Designing a minibinder for a Limnohabitans adhesin-like protein

The target is the surface-adhesin protein E-like domain-containing protein from unclassified Limnohabitans.

Target sequence: MNLFKTSTMALIACAALSAVPSMANPKWEAVVLNDQGMFYIDANSIATEPGRKVVWSAIDYKKPQTTTEGQTYLSAQTQLLINCKAQMARVMHQTYFSGAMLTGKVVTRQGMLHDWLDIDPTSAVKKIARRVC

Starting minibinder: MKLTEKKLRKGTIKIVREIFRPRLIKEKFGGSEKKADEFFDELEELFESISPKNKKAFYKKFGKDIEKGKYSALPKIADFIMLAALLKQ

The predicted pose of the binder on its target:
């Protein structure tokens, strides 16, 4: 049995995964609970770029959600860009998970619209903006 | 079809269904009218929930594509509405 020969492919995969930045050590912080569910941010992901804040958020839904293709998901992970001065946001990445708390299988990844959109003053994203701006 | 901004605001999402439903049934849902109507029902509900500013941005971005019946815009239309609904939640 050649235990030393079987780990070459695993080492390549592990090395690729180890290149993942601050998301490898998230610090999920609850921001608000509303009728959709609990909204979190990864406090270790908060970054400042020219004219904006970058933050990873998560939604742990109270009820199962359904994609436009009929697939069920229980949580979502979203990368938000927030223009603090204009109070606008962009979604760069959104990933839906079959389990709660970003567990289970990835149901889908969406190609998101990259336009800046107004943040509603009563929204969970507005409370996220207050926390990171 | 030529659409005014006022007509777009009052009935745009229903016009989206009228224009794109036949092709969506054929190409995405294997002929299922039920699945297509569930998709548009949900999309219309989300659209009604988004902010007035984001409704205006929607009309400005997609008005011409809707007027021309550009089917390739439908996924982008859906994505915009879902994102704008997120920013309302």
């Amino acid at each position: 049995m050649n235990l030393f020969k079987t780990s070459t492919m695993a080492l390549i995969a592990c090395a690729a995964l180890s290149a993942v930045p601050s998301m490898a050590n998230p610090k999920w912080e609850a921001v608000v609970l509303n009728d959709q569910g609990m909204f979190y941010i990864d406090a270790n992901s908060i970054a400042t770029e020219p004219g904006r804040k970058v933050v990873w958020s998560a939604i742990d839904y109270k009820k199962p959600q359904t994609t436009t293709e009929g697939q069920t998901y229980l949580s979502a992970q979203t990368q938000l860009l927030i223009n603090c001065k204009a109070q606008m946001a962009r979604v760069m990445h959104q990933t839906y998970f079959s389990g709660a708390m970003l567990t289970g299988k990835v149901v889908t990844r969406q190609g998101m619209l990259h336009d800046w959109l107004d943040i509603d003053p009563t929204s969970a994203v507005k409370k996220i903006a207050r926390r990171v701006c | 079809m030529k659409l005014t901004e006022k007509k777009l605001r009052k009935g745009t999402i229903k016009i989206v269904r009228e224009i794109f439903r036949p092709r969506l049934i054929k190409e995405k849902f294997g002929g299922s009218e039920k699945k297509a109507d569930e998709f548009f029902d949900e999309l219309e509900e989300l659209f009604e929930s988004i902010s007035p500013k984001n409704k205006k941005a929607f009309y400005k971005k997609f008005g011409k594509d809707i007027e021309k019946g550009k089917y390739s815009a439908l996924p982008k239309i859906a994505d915009f509405i879902m994102l704008a609904a997120l920013l309302k939640q």

All structures and binding outcomes here are a model's predictions, not laboratory measurements.

1. The first change is D79S, in the binder's fifth helix, where the aspartate grazes the target's Q110 and G111. Predicted affinity stays about the same. The serine forms a hydrogen bond with Q110, but this may be worth little more than the bond to water it replaces. D79 stays.

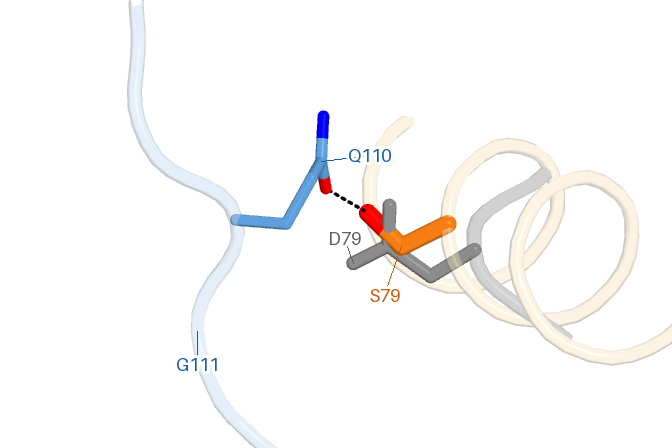
D79S beside target Q110 and G111, with the old side chain in gray, the new one in orange and target residues in blue. The close-ups each come from a single predicted structure, whose polar contacts are dashed; some don't hold up in repeat predictions, and the text doesn't count them.

2. L87T replaces a fifth-helix leucine that nestles against the target's A89, L117 and V125, while its backbone hydrogen-bonds to D120 and S123. Predicted affinity decreases sharply, and the change is dropped. The model cannot place this variant reliably. Threonine is shorter and more polar, so it probably fills that hydrophobic patch poorly.

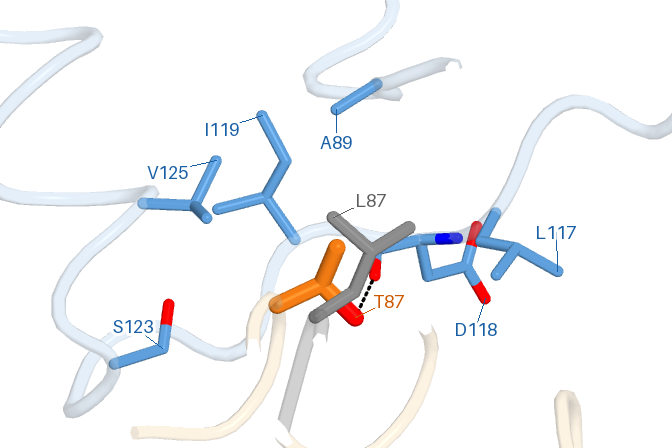
L87T among target A89, L117, S123 and V125.

3. On the same helix, A84F puts an aromatic ring in place of an alanine that lightly touches target L117. This is predicted to impair binding, so the alanine stays. There is no dependable structure to inspect, but the ring may be too bulky for the space between helix and target.

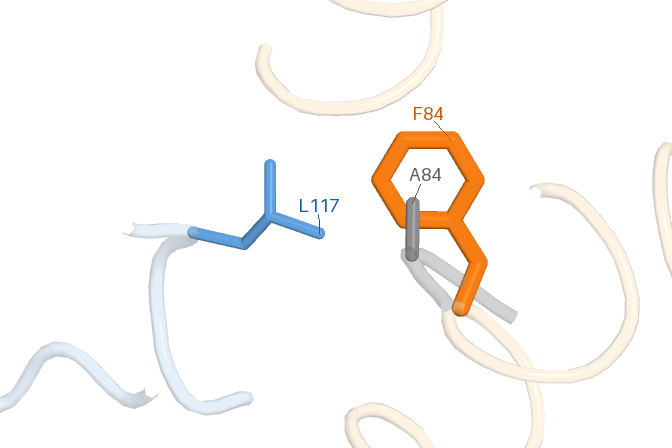
A84F next to target L117.

4. F80K swaps a fifth-helix phenylalanine, resting on the target's L113 and L117, for lysine. The variant is expected to be a much weaker binder and is set aside. Its placement is uncertain, though a likely cost is pressing a charged group against two leucines that cannot compensate for its lost water.

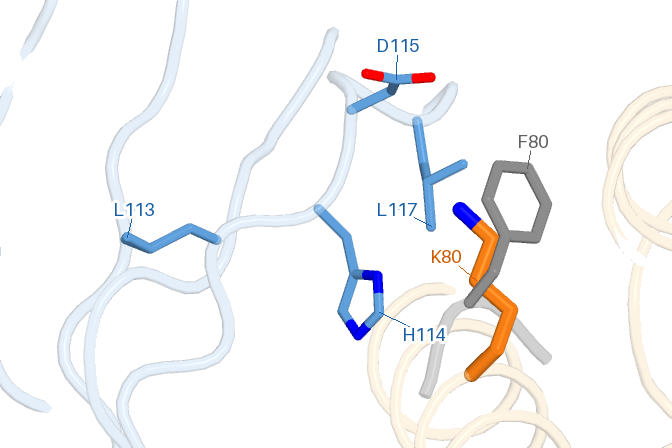
F80K with target L113, H114, D115 and L117.

5. In the fourth helix, N54Y replaces an asparagine that lies against target L117 and D118 and hydrogen-bonds to the D118 backbone. By the model, the result is far less likely to bind, and N54 is kept. No trustworthy arrangement emerges. Tyrosine is presumably too large to reproduce the small amide's close fit to the target backbone.

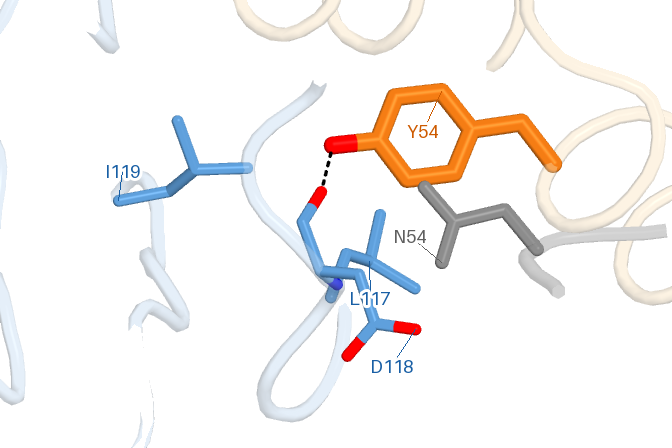
N54Y beside target L117, D118 and I119.

6. M82Q makes a fifth-helix position more polar, at a spot where the methionine just brushes target T68. The change is predicted to be harmless, but offers no gain and is not kept. Glutamine only skims the target's T68 and Y96, which suggests that neither side chain contributes much in this design.

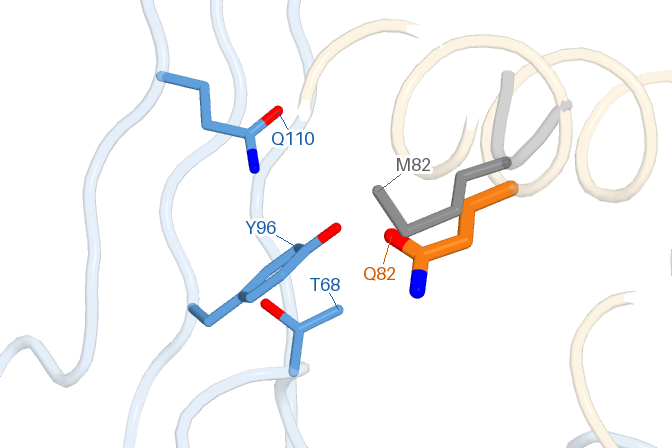
M82Q near target T68, Y96 and Q110.

7. This step combines D79N, L83D and A84I in the fifth helix. L83 sits against target V91 and L113, while D79 has glancing contact with Q110 and G111, and A84 with L117. Predicted affinity falls steeply, and all three are discarded. The binding geometry is unresolved. Crowding at 84 or lost hydrophobic contact at 83 could contribute, but no single change can be blamed.

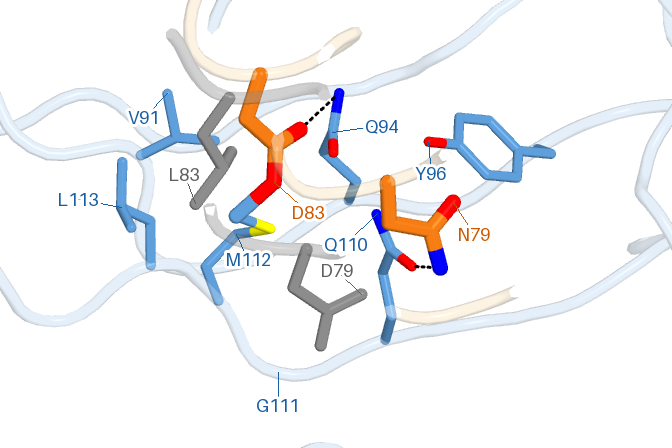
L83D and D79N with target V91, Q110, G111 and L113.

8. E42L, in the third helix, exchanges a glutamate that hardly reaches target T66 for leucine. Predicted affinity increases greatly, making this the best design so far. The leucine settles against target T68, and the binder's M82 now does too. Threonine carries a methyl group as well as a hydroxyl, so this surface plausibly suits a nonpolar neighbor better than a carboxylate.

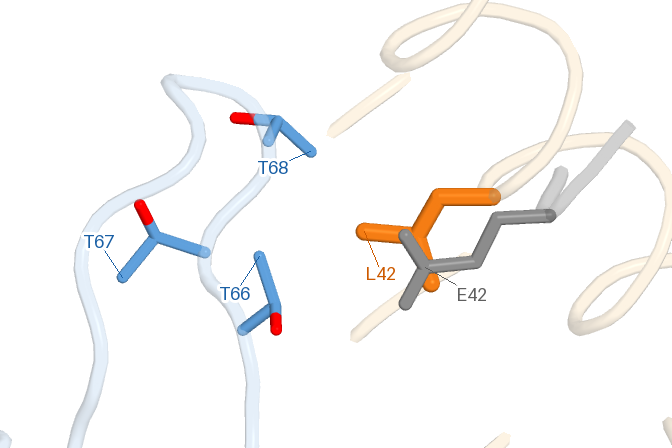
E42L beside target T66, T67 and T68.

9. One helical turn away, E38F replaces a glutamate that has no consistent contact with the target. The model predicts improved binding, and F38 joins L42 in the best design so far. The ring lies across target T66, T68 and G70, and the binder's L43 also comes against T68. The benefit could come from this added packing, from removing a negative charge near target E69, or both.

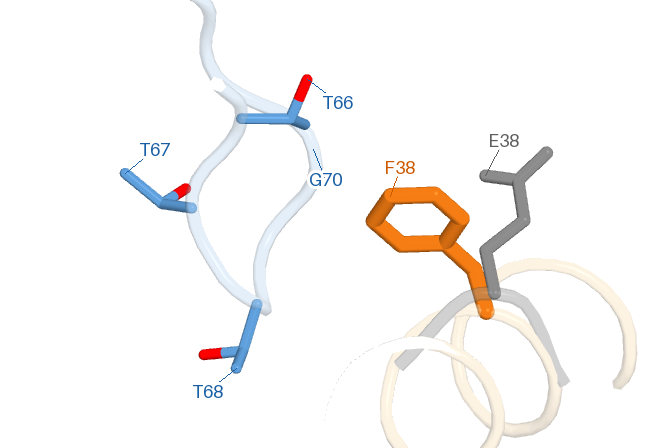
E38F with target T66, T67, T68 and G70.

10. K53R trades one positive side chain for another in the fourth helix, where the lysine leans on target D118. Predicted binding is essentially unchanged, so K53 remains. Arginine makes the same contact, and its larger charged group apparently finds nothing extra to hold.

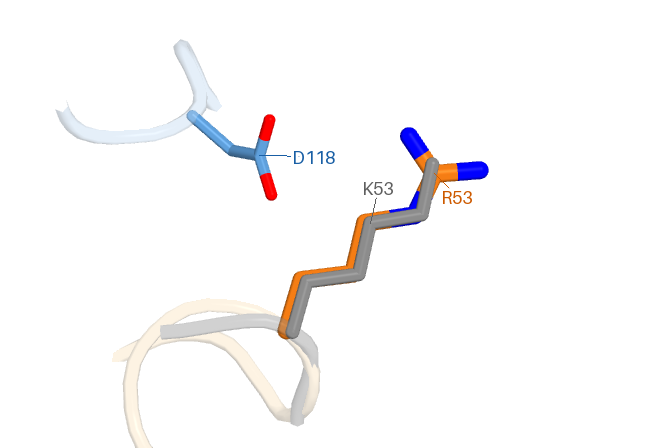
K53R next to target D118.

11. L42E restores the third helix's original glutamate, removing a leucine that now touches target T67 and T68. The reversal is predicted to be harmful, and leucine stays. Glutamate still reaches T68, so contact alone seems insufficient. As in step 8, the likely preference is for a nonpolar group over an acid beside these threonines.

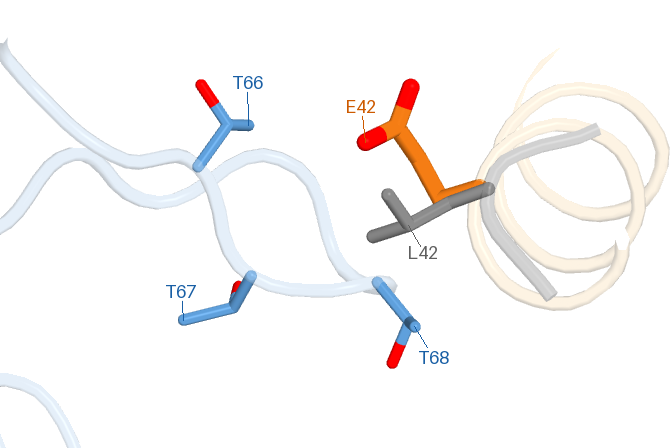
L42E beside target T66, T67 and T68.

12. A57K lengthens a fourth-helix residue that makes no lasting contact with the target. Predicted affinity holds level, and the change is not adopted at this step. The lysine forms a salt bridge with target D118 and a hydrogen bond to the backbone of W116. Elsewhere, binder L83 gains contact with target Q94, while binder F38 loses target T68. These gains and losses may cancel.

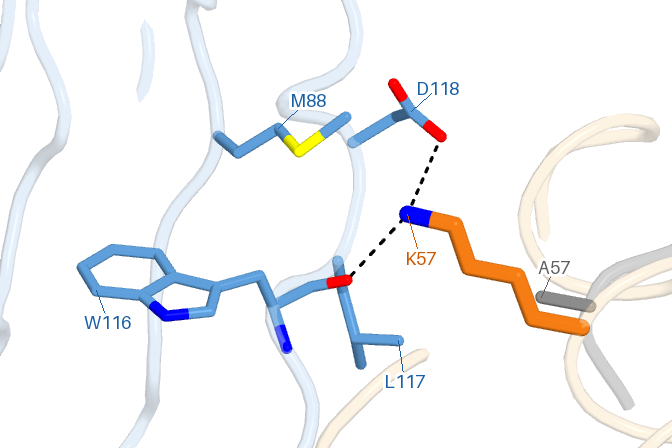
A57K with target M88, W116, L117 and D118.

13. Next, A57K is combined with F80I and L83D in the fifth helix. Beforehand, A57 has no steady partner, F80 rests on target L117, and L83 meets target V91 and H114. The combination is expected to be a stronger binder, and all three changes enter the best design so far. K57 again engages the target's W116 backbone and D118, I80 keeps the L117 contact, and D83 stays against V91 while forming a salt bridge with target R109. Charge pairing with preserved hydrophobic contact may explain the gain. A57K was neutral alone and L83D was part of the unfavorable set in step 7, so the credit belongs to the group.

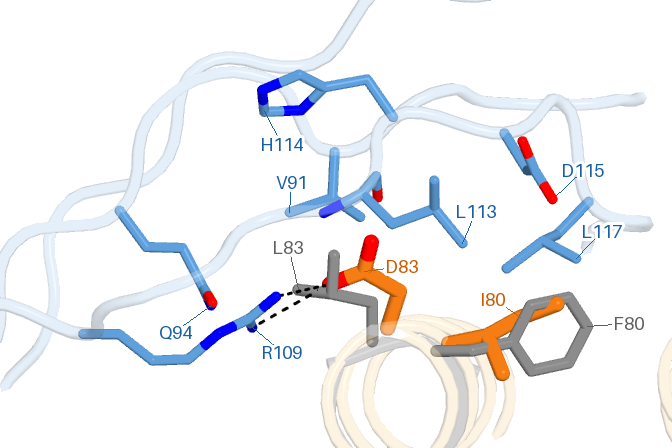
L83D and F80I with target V91, R109, H114 and L117.

14. L43S, K53R and D83Y alter the third, fourth and fifth helices together. L43 grazes target T68, K53 touches target D118, and D83 contacts target V91 and pairs with R109. The set is predicted to impair binding severely and is rejected. The model settles on no clear complex. Since K53R was harmless earlier, suspicion falls on the lost salt bridge and added bulk at 83, or on the lost leucine at 43.

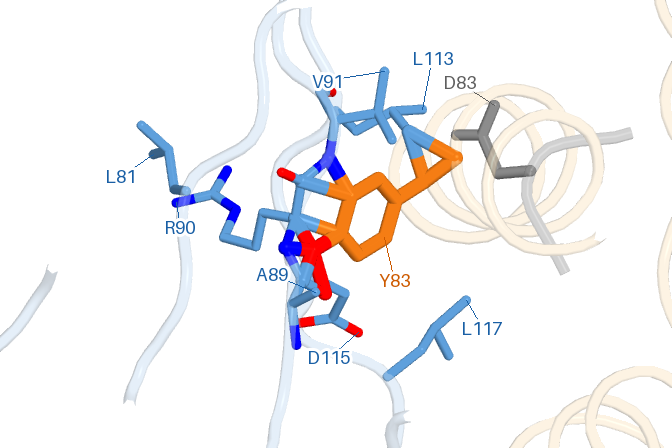
D83Y among target A89, V91, L113 and L117.

15. F38Q replaces the third-helix ring, now lying on target T66 and G70, with a neutral amide. There is no appreciable shift in predicted affinity, and F38 is retained. Glutamine makes no persistent target contact, so the ring's packing looks dispensable here. The gain in step 9 may owe more to removing glutamate than to adding phenylalanine.

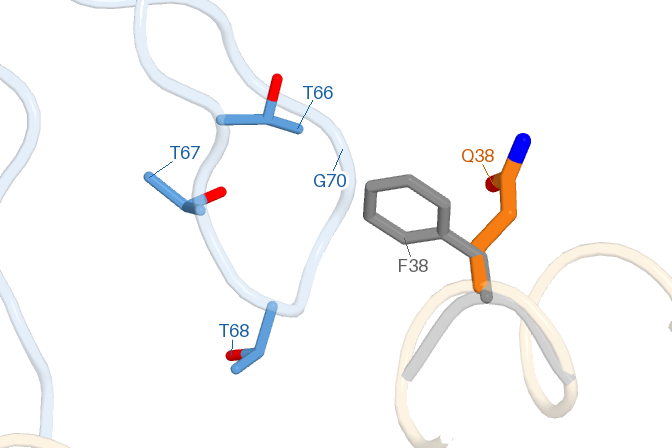
F38Q near target T66, T67, T68 and G70.

16. This step makes L42D, N54D and, at the binder's tail, Q89A. L42 touches target T68, N54 holds target L117 and D118, and Q89 lies against target Q36 with a backbone hydrogen bond to N34. The model rates the variant much less likely to bind, so it is dropped. Its position on the target is unclear. The new aspartates may be repelled by target E69 and D118, though their effects cannot be separated from that of Q89A.

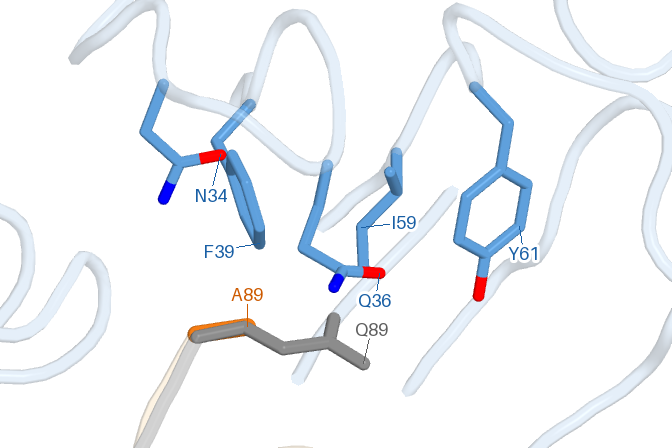
Q89A with target N34, Q36, F39, I59 and Y61.

17. F39Y and L43E in the binder's third helix come with D79Y in the fifth. F39 rests on target T68, which L43 only brushes. D79 by now forms a salt bridge with target R109, lies along G111, M112 and L113, and hydrogen-bonds to the backbone of the latter two. Predicted affinity drops a long way, and none of the changes is kept. No reliable complex shows why, but losing the D79 network and adding polarity near T68 are both plausible causes.

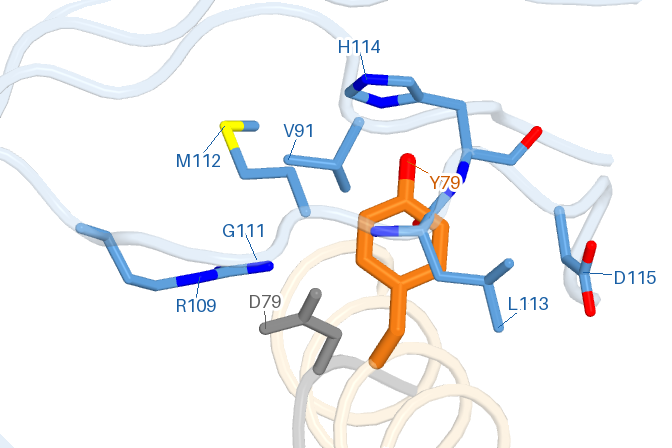
D79Y, laid onto the earlier design's pose, with target R109, G111, M112 and L113.

18. D79W, D83N and L87N all fall in the fifth helix. Both aspartates pair with target R109, and L87 sits against target A89, L117 and V125. Together the changes are predicted to be very harmful, and the best design so far stands. The model gives no firm placement. Removing both acidic partners of R109 while making a hydrophobic anchor polar probably explains the loss, though each change's share is unknown.

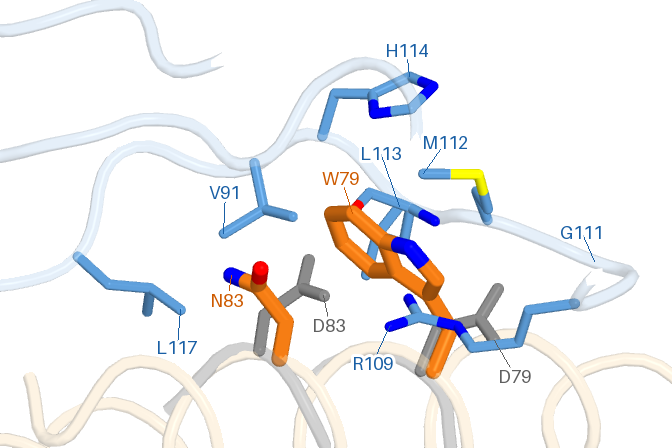
D79W and D83N, laid onto the earlier design's pose, with target V91, R109, M112 and L113.

The best design overall comes from step 13 and carries E38F, E42L, A57K, F80I and L83D. It is predicted to bind far better than the start, and the model is confident in its interface.

Final sequence: MKLTEKKLRKGTIKIVREIFRPRLIKEKFGGSEKKADFFFDLLEELFESISPKNKKKFYKKFGKDIEKGKYSALPKIADIIMDAALLKQ

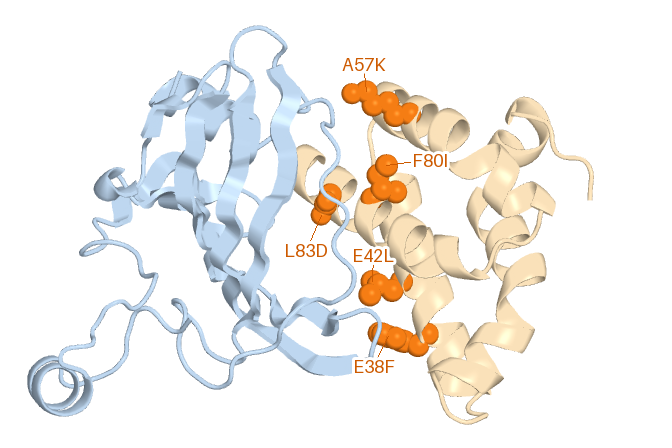
The whole final complex, with the target in pale blue, the binder in pale orange and side chains that differ from the start as orange spheres.

Against this target, the predictions favor hydrophobic side chains on the binder's fifth helix: leucine at 87 for the target's A89, L117 and V125, and phenylalanine or isoleucine at 80 for L117. In the third helix, they favor leucine at 42, alongside binder F39, against target T68. Position 38 seems mainly to need an uncharged residue, since phenylalanine and glutamine fare alike.

Around these contacts, the favored design matches the target's polar groups. Binder N54 hydrogen-bonds to the target backbone, lysines at 53, 57 and 61 face target D118 and D115, and aspartates at 79 and 83 share target R109. Support for these charge pairs comes from modelled contacts and combined changes, and adding a salt bridge at 57 alone brings no predicted gain.

The predictions argue against glutamate at binder positions 38 and 42, bulky rings at 54 and 84, lysine at 80 and a small polar residue at 87.